The starting design is a 70-residue helical minibinder that lays its third and fourth helices, with a little of its second, against 3-deoxy-D-manno-octulosonic acid transferase from Acidithiobacillales.

Target sequence: MDICERFKEFRDRGRLVVYFPNTHTGEEPEAYAVFLALMRVRMGLMVLAPDQEERYEPIYREAIKYHLQTIRHSRLFTSFVPIKTRVYFVETAAVRDAFYGCADFCVPGGSLVGGAVDLAGPIQADCPIVLGPAANDGASKALVAAGGALQADSIAAIPELAKTWLSDPQAARDAARKARDWWQNR

Starting binder: NDEDEEEDEELFNRLVEALRNGDDDAEEIMEKVMDRMSDKDILRRMLRLDSDDRADIIEVYLDVAEKQEQ

Computed backbone of the complex, before any changes:
């Protein structure tokens, strides 16, 4: 069963699915700001997967303050996520990598505020990558130089970079291919 | 600057008042807010409000964003 089938209503309507995997402490408020700015480009939802289990419940409670309709992955009992859902909250580390295939692109954790950035997951899933300004590790820099990811100079610049890929999905797919080539030859 | 911050605060207060009163121009005011302020700034100001006002702000933000998507 394809886990991405739960987003069928979004796919059928051409809605955005953006993934914020493995967010570190302090990154979720930034992810919400990026998401709202993306809604001005294309309506949709964010998939949000905080990096550690002990942070799941506090982050879920914080999301209530934003009044964004939220579904927890563990509590989805229907076949499809309703079209008005804005946050799909992933609390299970075991399935994080499965959501890359559902997204138009991802903004990896660690790239917004700081900390370790996982490139292997999105690359292996052919998920286009938009890095925030905090991704300063050698692998991230090399990936960008190879044309395998975009990197924003500021968090506020992420939506404008994403817009180029949303307007030209082939460019996003080409970047994902270059990322996989880079990964295989690293 | 201080002058831009005062103008931003006045505009944001007008938005909140329009939403509380059910004024017809709330979406027009939100468009001006979204043209003038960063989304991070909008969120920061929104988070100072009570729950009902926050819900109204997010709802009208998304309504305007959806119209822009045409």
């Amino acid at each position: 069963m394809d886990i991405c089938e739960r987003f069928k209503e979004f796919r059928d309507r051409g809605r955005l699915v953006v993934y914020f995997p493995n967010t570190h402490t302090g990154e979720e408020p930034e992810a919400y700001a990026v998401f709202l700015a993306l809604m001005r480009v294309r309506m949709g939802l964010m998939v949000l997967a905080p990096d550690q289990e002990e942070r799941y419940e506090p982050i879920y409670r914080e999301a209530i303050k934003y009044h964004l309709q939220t579904i927890r992955h563990s509590r989805l009992f229907t076949s499809f996520v309703p079209i008005k859902t804005r946050v799909y909250f992933v609390e299970t580390a075991a399935v994080r990598d499965a959501f890359y295939g559902c997204a138009d692109f991802c903004v990896p954790g660690g790239s917004l505020v700081g900390g370790a950035v996982d490139l292997a997951g999105p690359i292996q899933a052919d998920c286009p990558i938009v890095l925030g300004p905090a991704a300063n590790d050698g692998a991230s820099k090399a990936l960008v130089a190879a044309g395998g990811a975009l990197q924003a100079d500021s968090i506020a610049a992420i939506p404008e970079l994403a817009k180029t890929w949303l307007s030209d999905p082939q460019a996003a797919r080409d970047a994902a291919r270059k990322a996989r080539d880079w990964w295989q030859n690293r | 600057n201080d002058e831009d911050e005062e103008e931003d605060e006045e505009l944001f207060n007008r938005l909140v008042e329009a939403l509380r009163n059910g004024d017809d121009d709330a979406e027009e005011i939100m468009e001006k807010v979204m043209d003038r302020m960063s989304d991070k700034d909008i969120l920061r100001r929104m988070l100072r409000l009570d729950s009902d006002d926050r819900a109204d702000i997010i709802e009208v933000y998304l309504d305007v964003a959806e119209k822009q998507e045409q």

Nobody has measured binding here; every structure and outcome is a computed prediction.

On the binder's third helix, Asp39 and Lys40 form salt bridges with target Arg40 and Glu30, while Leu43 nestles among target Tyr32, Ala33, Leu36 and Tyr66. On the fourth, Ser51 and Ala55 meet target His67, and Arg54 hydrogen-bonds to the backbone of target Lys65. Farther along, binder Tyr61, Leu62, Ala65, Glu66 and Glu69 cover the target from Leu36 to Met43. Each mutant is made from the best design so far, called the parent.

Changing binder leucine 47 to phenylalanine gives a predicted tie with the parent on affinity. The ring keeps leucine's contact with target Tyr66 and reaches Lys65, but binder Met46 loses touch with Tyr66, so gain and loss may cancel. Leucine stays.

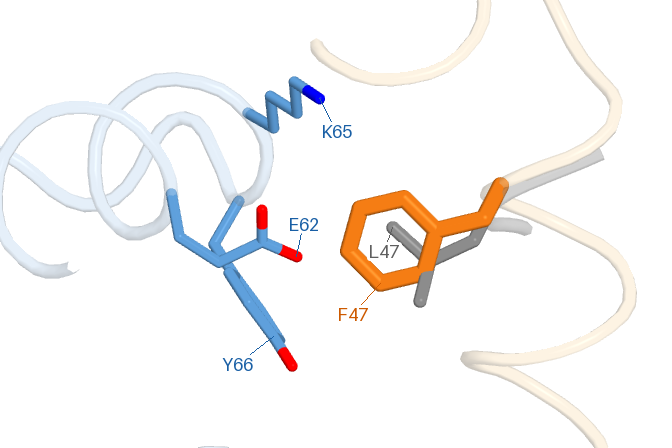
Leucine 47 (gray) to phenylalanine (orange), beside target Glu62, Lys65 and Tyr66 (blue). Dashes in these pictures mark polar contacts in a single prediction; a bond that most other predictions lack is treated as absent in the text.

Next, lysine 40 to methionine versus the parent: the mutant is predicted to bind more weakly. Methionine lies against target Pro29, Glu30 and Ala33, but has no charge to pair with Glu30. The extra packing apparently cannot repay the lost salt bridge.

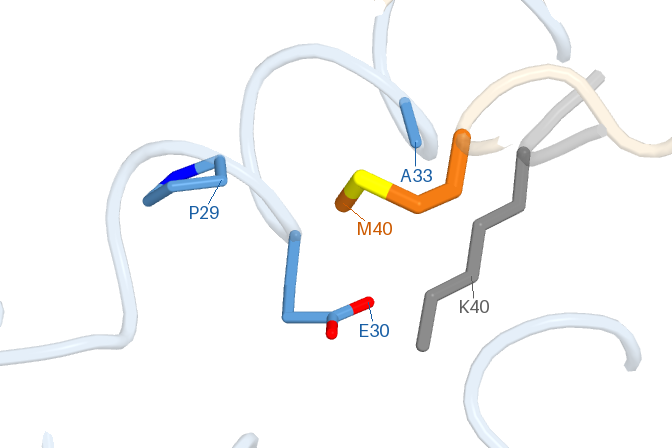
Lysine 40 to methionine, with target Pro29, Glu30 and Ala33.

For arginine 54 to tyrosine, predicted binding comes out far worse. Arginine donates a hydrogen bond to the backbone of target Lys65, which a rigid ring may struggle to reproduce. The mutant cannot be placed reliably, so its contacts are unknown.

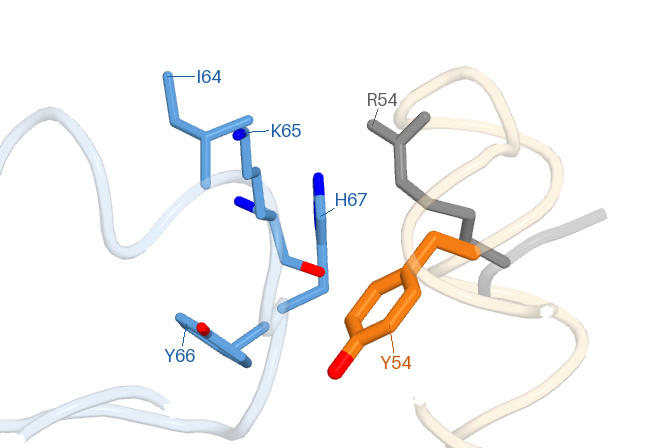
Arginine 54 to tyrosine, with target Ile64 through His67.

Against the parent, glutamine 68 to leucine ties on computed affinity. Both side chains only graze target Arg40. Elsewhere, the binder gains contacts with target Leu36 and His67 and loses some with Met43, for no net benefit.

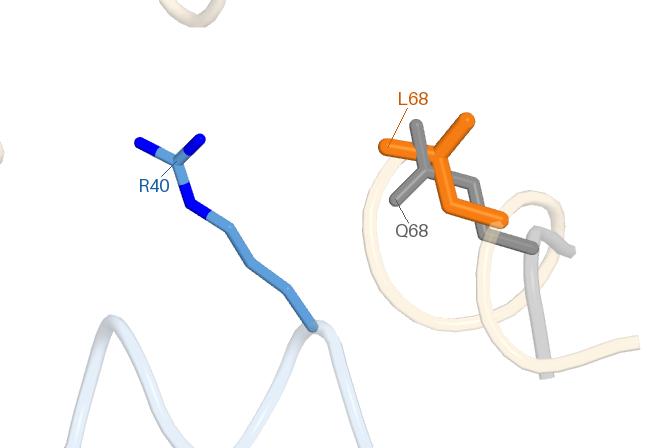
Glutamine 68 to leucine, with target Arg40.

With leucine 62 changed to glycine, the mutant is expected to bind far more weakly. Leucine rests against target Met39, Met43 and Arg86. Glycine removes that greasy side chain and tends to loosen helices; either effect could explain why no dependable arrangement emerges.

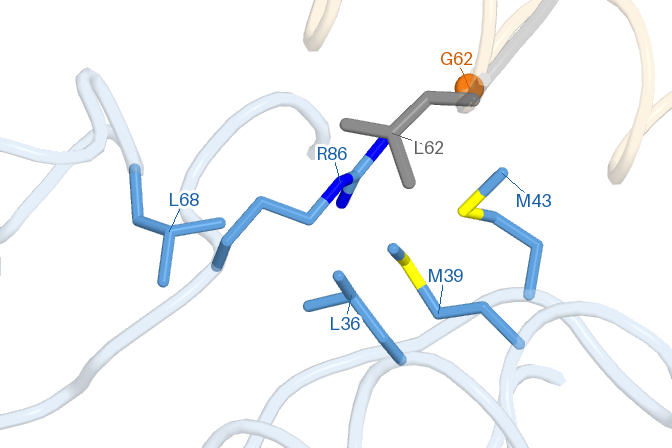
Leucine 62 to glycine, with target Met39, Met43 and Arg86.

For lysine 40 to asparagine, the prediction is much worse binding. A hydrogen bond to target Glu30 replaces both the salt bridge and the packing. Taken with methionine's milder loss, this suggests that lysine's charge and length both matter.

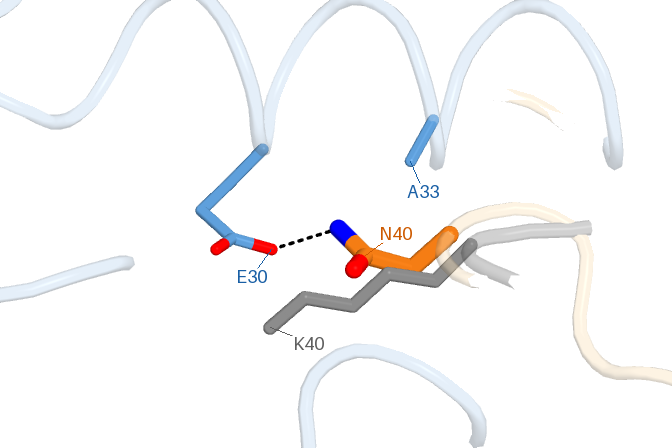
Lysine 40 to asparagine, with target Glu30 and Ala33.

Serine 51 to aspartate, together with alanine 55 to lysine, beats the parent on predicted affinity. Position 51 still hydrogen-bonds to target His67, and position 55 still leans on it. Binder Asp39 gains packing with target Ala33 and Leu36, and binder Ile58 with Leu36. Neither change can be credited alone, and both pass into the new parent.

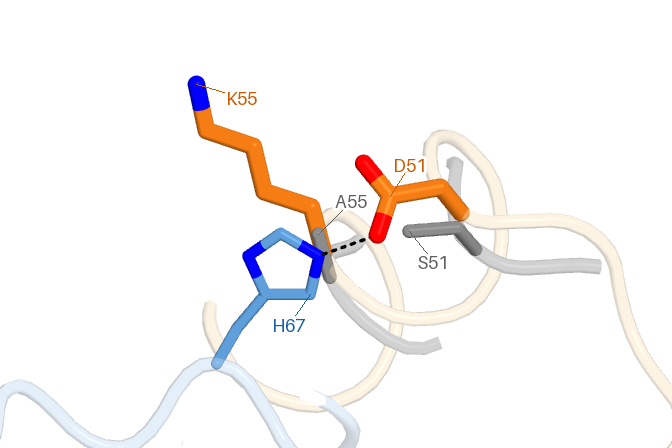
Serine 51 to aspartate and alanine 55 to lysine, with target His67.

Now aspartate 39 to methionine versus that parent: the mutant is predicted to bind more tightly. It gives up the salt bridge to target Arg40 and contact with Ala37, while keeping Ala33 and Leu36. That nonpolar patch plausibly prefers methionine to a carboxylate, which is costly to take out of water. Binder Leu62 eases away from the target's own Met39, yet this mutant becomes the parent.

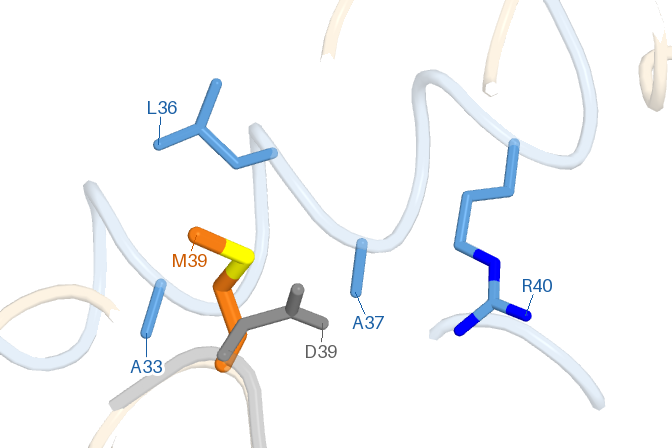
Aspartate 39 to methionine, with target Ala33, Leu36, Ala37 and Arg40.

For arginine 54 to glutamine, modelled binding is far worse, and no trustworthy placement is found. Glutamine can donate hydrogen bonds, but this shorter, neutral side chain may fail to hold the backbone of target Lys65.

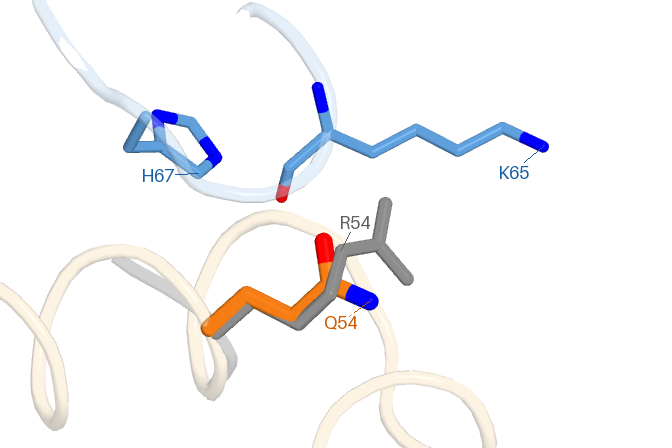
Arginine 54 to glutamine, overlaid on the parent's pose, with target Lys65 and His67.

Leucine 62 to lysine, paired with glutamate 66 to arginine, loses heavily on predicted affinity. In the parent, Leu62 sits loosely by target Leu36, Met39, Met43 and Arg86, and Glu66 touches Met43. The mutant's position is uncertain. Added positive charge probably suits this oily, arginine-flanked surface poorly, though the two changes cannot be separated.

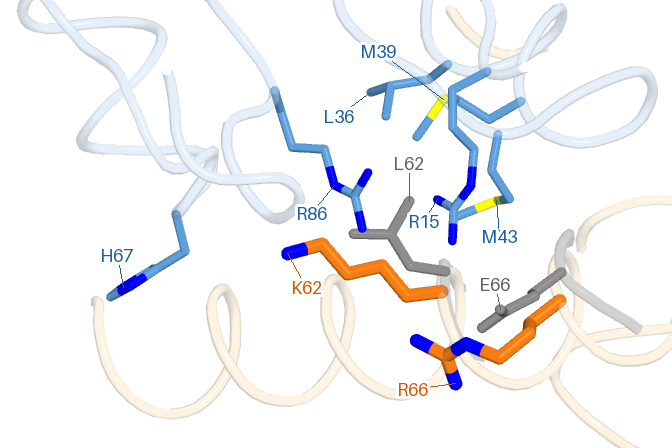
Leucine 62 to lysine and glutamate 66 to arginine, overlaid on the parent's pose, with target Arg15, Met39, Met43 and Arg86.

With leucine 43 changed to phenylalanine, the mutant is expected to bind more weakly. The ring touches the same target residues, Tyr32, Ala33, Leu36 and Tyr66, so the contacts do not explain the loss. Its larger, flatter shape may simply fit less well.

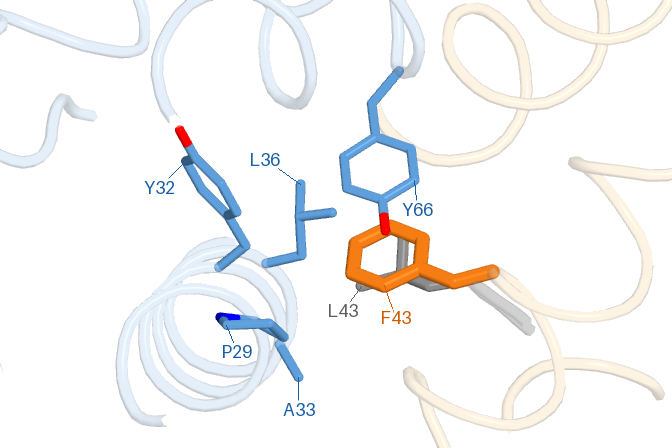
Leucine 43 to phenylalanine, with target Tyr32, Ala33, Leu36 and Tyr66.

For glutamine 68 to arginine, computed binding is about equivalent. In this parent, glutamine hydrogen-bonds to target Arg40. Arginine instead puts a like charge nearby, and binder Asp35 loses its salt bridge to Arg40. The contacts do not reveal why this costs so little.

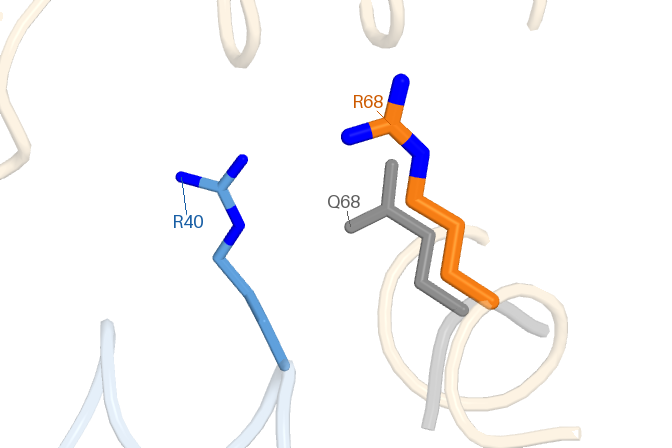
Glutamine 68 to arginine, with target Arg40.

Against the parent, leucine 47 to valine draws level on predicted affinity. The shorter valine only brushes target Lys65 and Tyr66, where leucine rests on both, and binder Leu43 loses target Tyr32. Since phenylalanine also ties, position 47 seems tolerant of size.

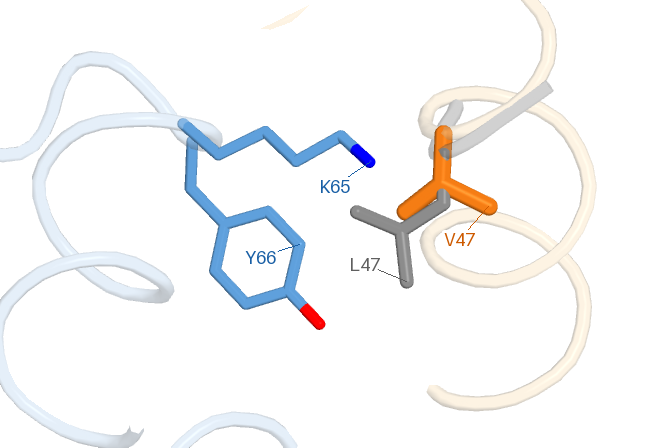
Leucine 47 to valine, with target Lys65 and Tyr66.

Take leucine 47 to tyrosine plus arginine 54 to histidine: this mutant is predicted to bind more weakly. Tyrosine hardly reaches target Lys65, and histidine touches it without the backbone hydrogen bond. Binder Ile58 also leaves target Leu36 and Leu68. The missing bond is a plausible cause, but either change could contribute.

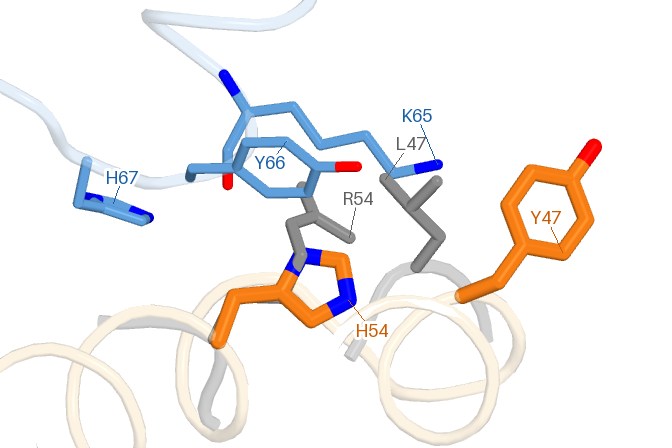
Leucine 47 to tyrosine and arginine 54 to histidine, with target Lys65, Tyr66 and His67.

For lysine 55 to phenylalanine, predicted binding is far worse, leaving no reliable picture of the complex. Both alanine and lysine can lie against target His67, so the trouble may be the ring's rigid bulk.

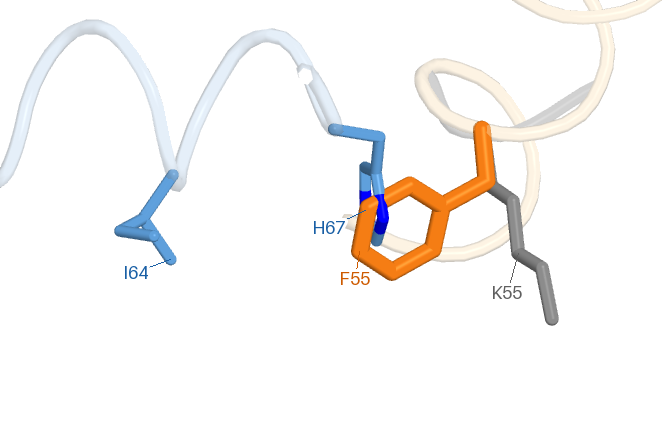
Lysine 55 to phenylalanine, overlaid on the parent's pose, with target Ile64 and His67.

Aspartate 51 to isoleucine, combined with arginine 54 to histidine, ties on modelled affinity. Isoleucine forfeits the hydrogen bonds to target His67, but this time histidine both touches target Lys65 and bonds to its backbone. That hints that the bond matters more than arginine itself. The parent stays.

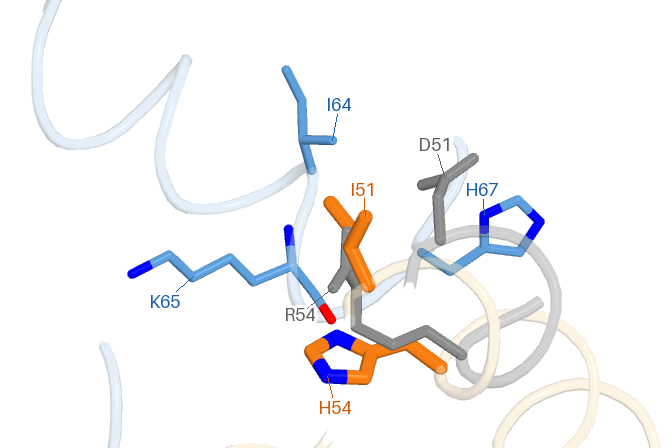
Aspartate 51 to isoleucine and arginine 54 to histidine, with target Ile64, Lys65 and His67.

Then glutamate 69 to serine versus the parent: the mutant is predicted to bind more tightly. Glutamate lies along target Arg42 and Met43, bonding to the latter's backbone. Serine instead meets target Val41 and Arg42, and its own backbone hydrogen-bonds to that of target Arg40. A small side chain may let the helix end settle closer. The change is kept.

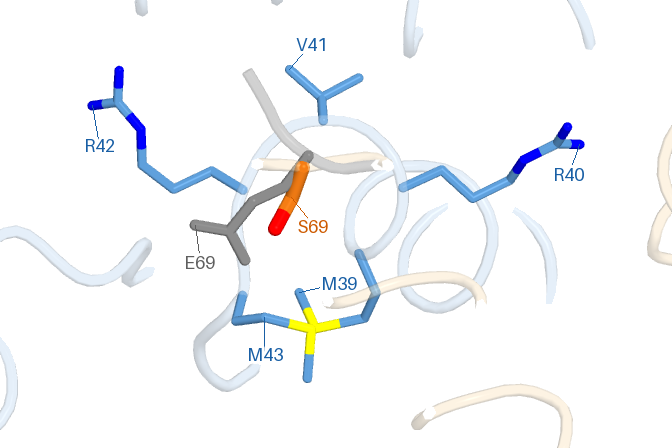
Glutamate 69 to serine, with target Met39 through Met43.

This mutant is the best design overall. It carries Met39, Asp51, Lys55 and Ser69, and is predicted to bind far better than the start, with a confidently modelled interface.

Final binder: NDEDEEEDEELFNRLVEALRNGDDDAEEIMEKVMDRMSMKDILRRMLRLDDDDRKDIIEVYLDVAEKQSQ

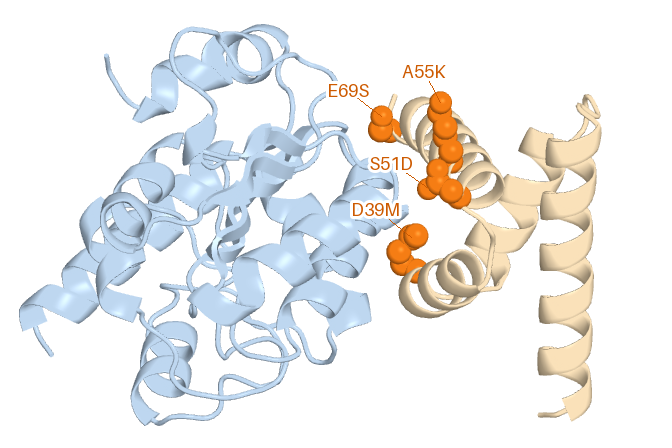
The final complex, with the target pale blue, the binder pale orange and the changed side chains as orange spheres.

For this target, the predictions favor a binder with a long, positive side chain at 40 facing target Glu30, and a donor at 54, most reliably arginine, that reaches the backbone of target Lys65. They favor nonpolar packing around those anchors: methionine at 39 and leucine at 43 over target Ala33 and Leu36, and leucine at 62 by target Met39. Aspartate 51 and lysine 55 are favored as a pair beside target His67, as is a small serine at 69. Binder positions 47 and 68 allow more freedom.

The predictions argue against neutral replacements at binder position 40, large rings at 43 or 55, tyrosine or glutamine at 54, glycine at 62, and positive charges at 62 and 66 together.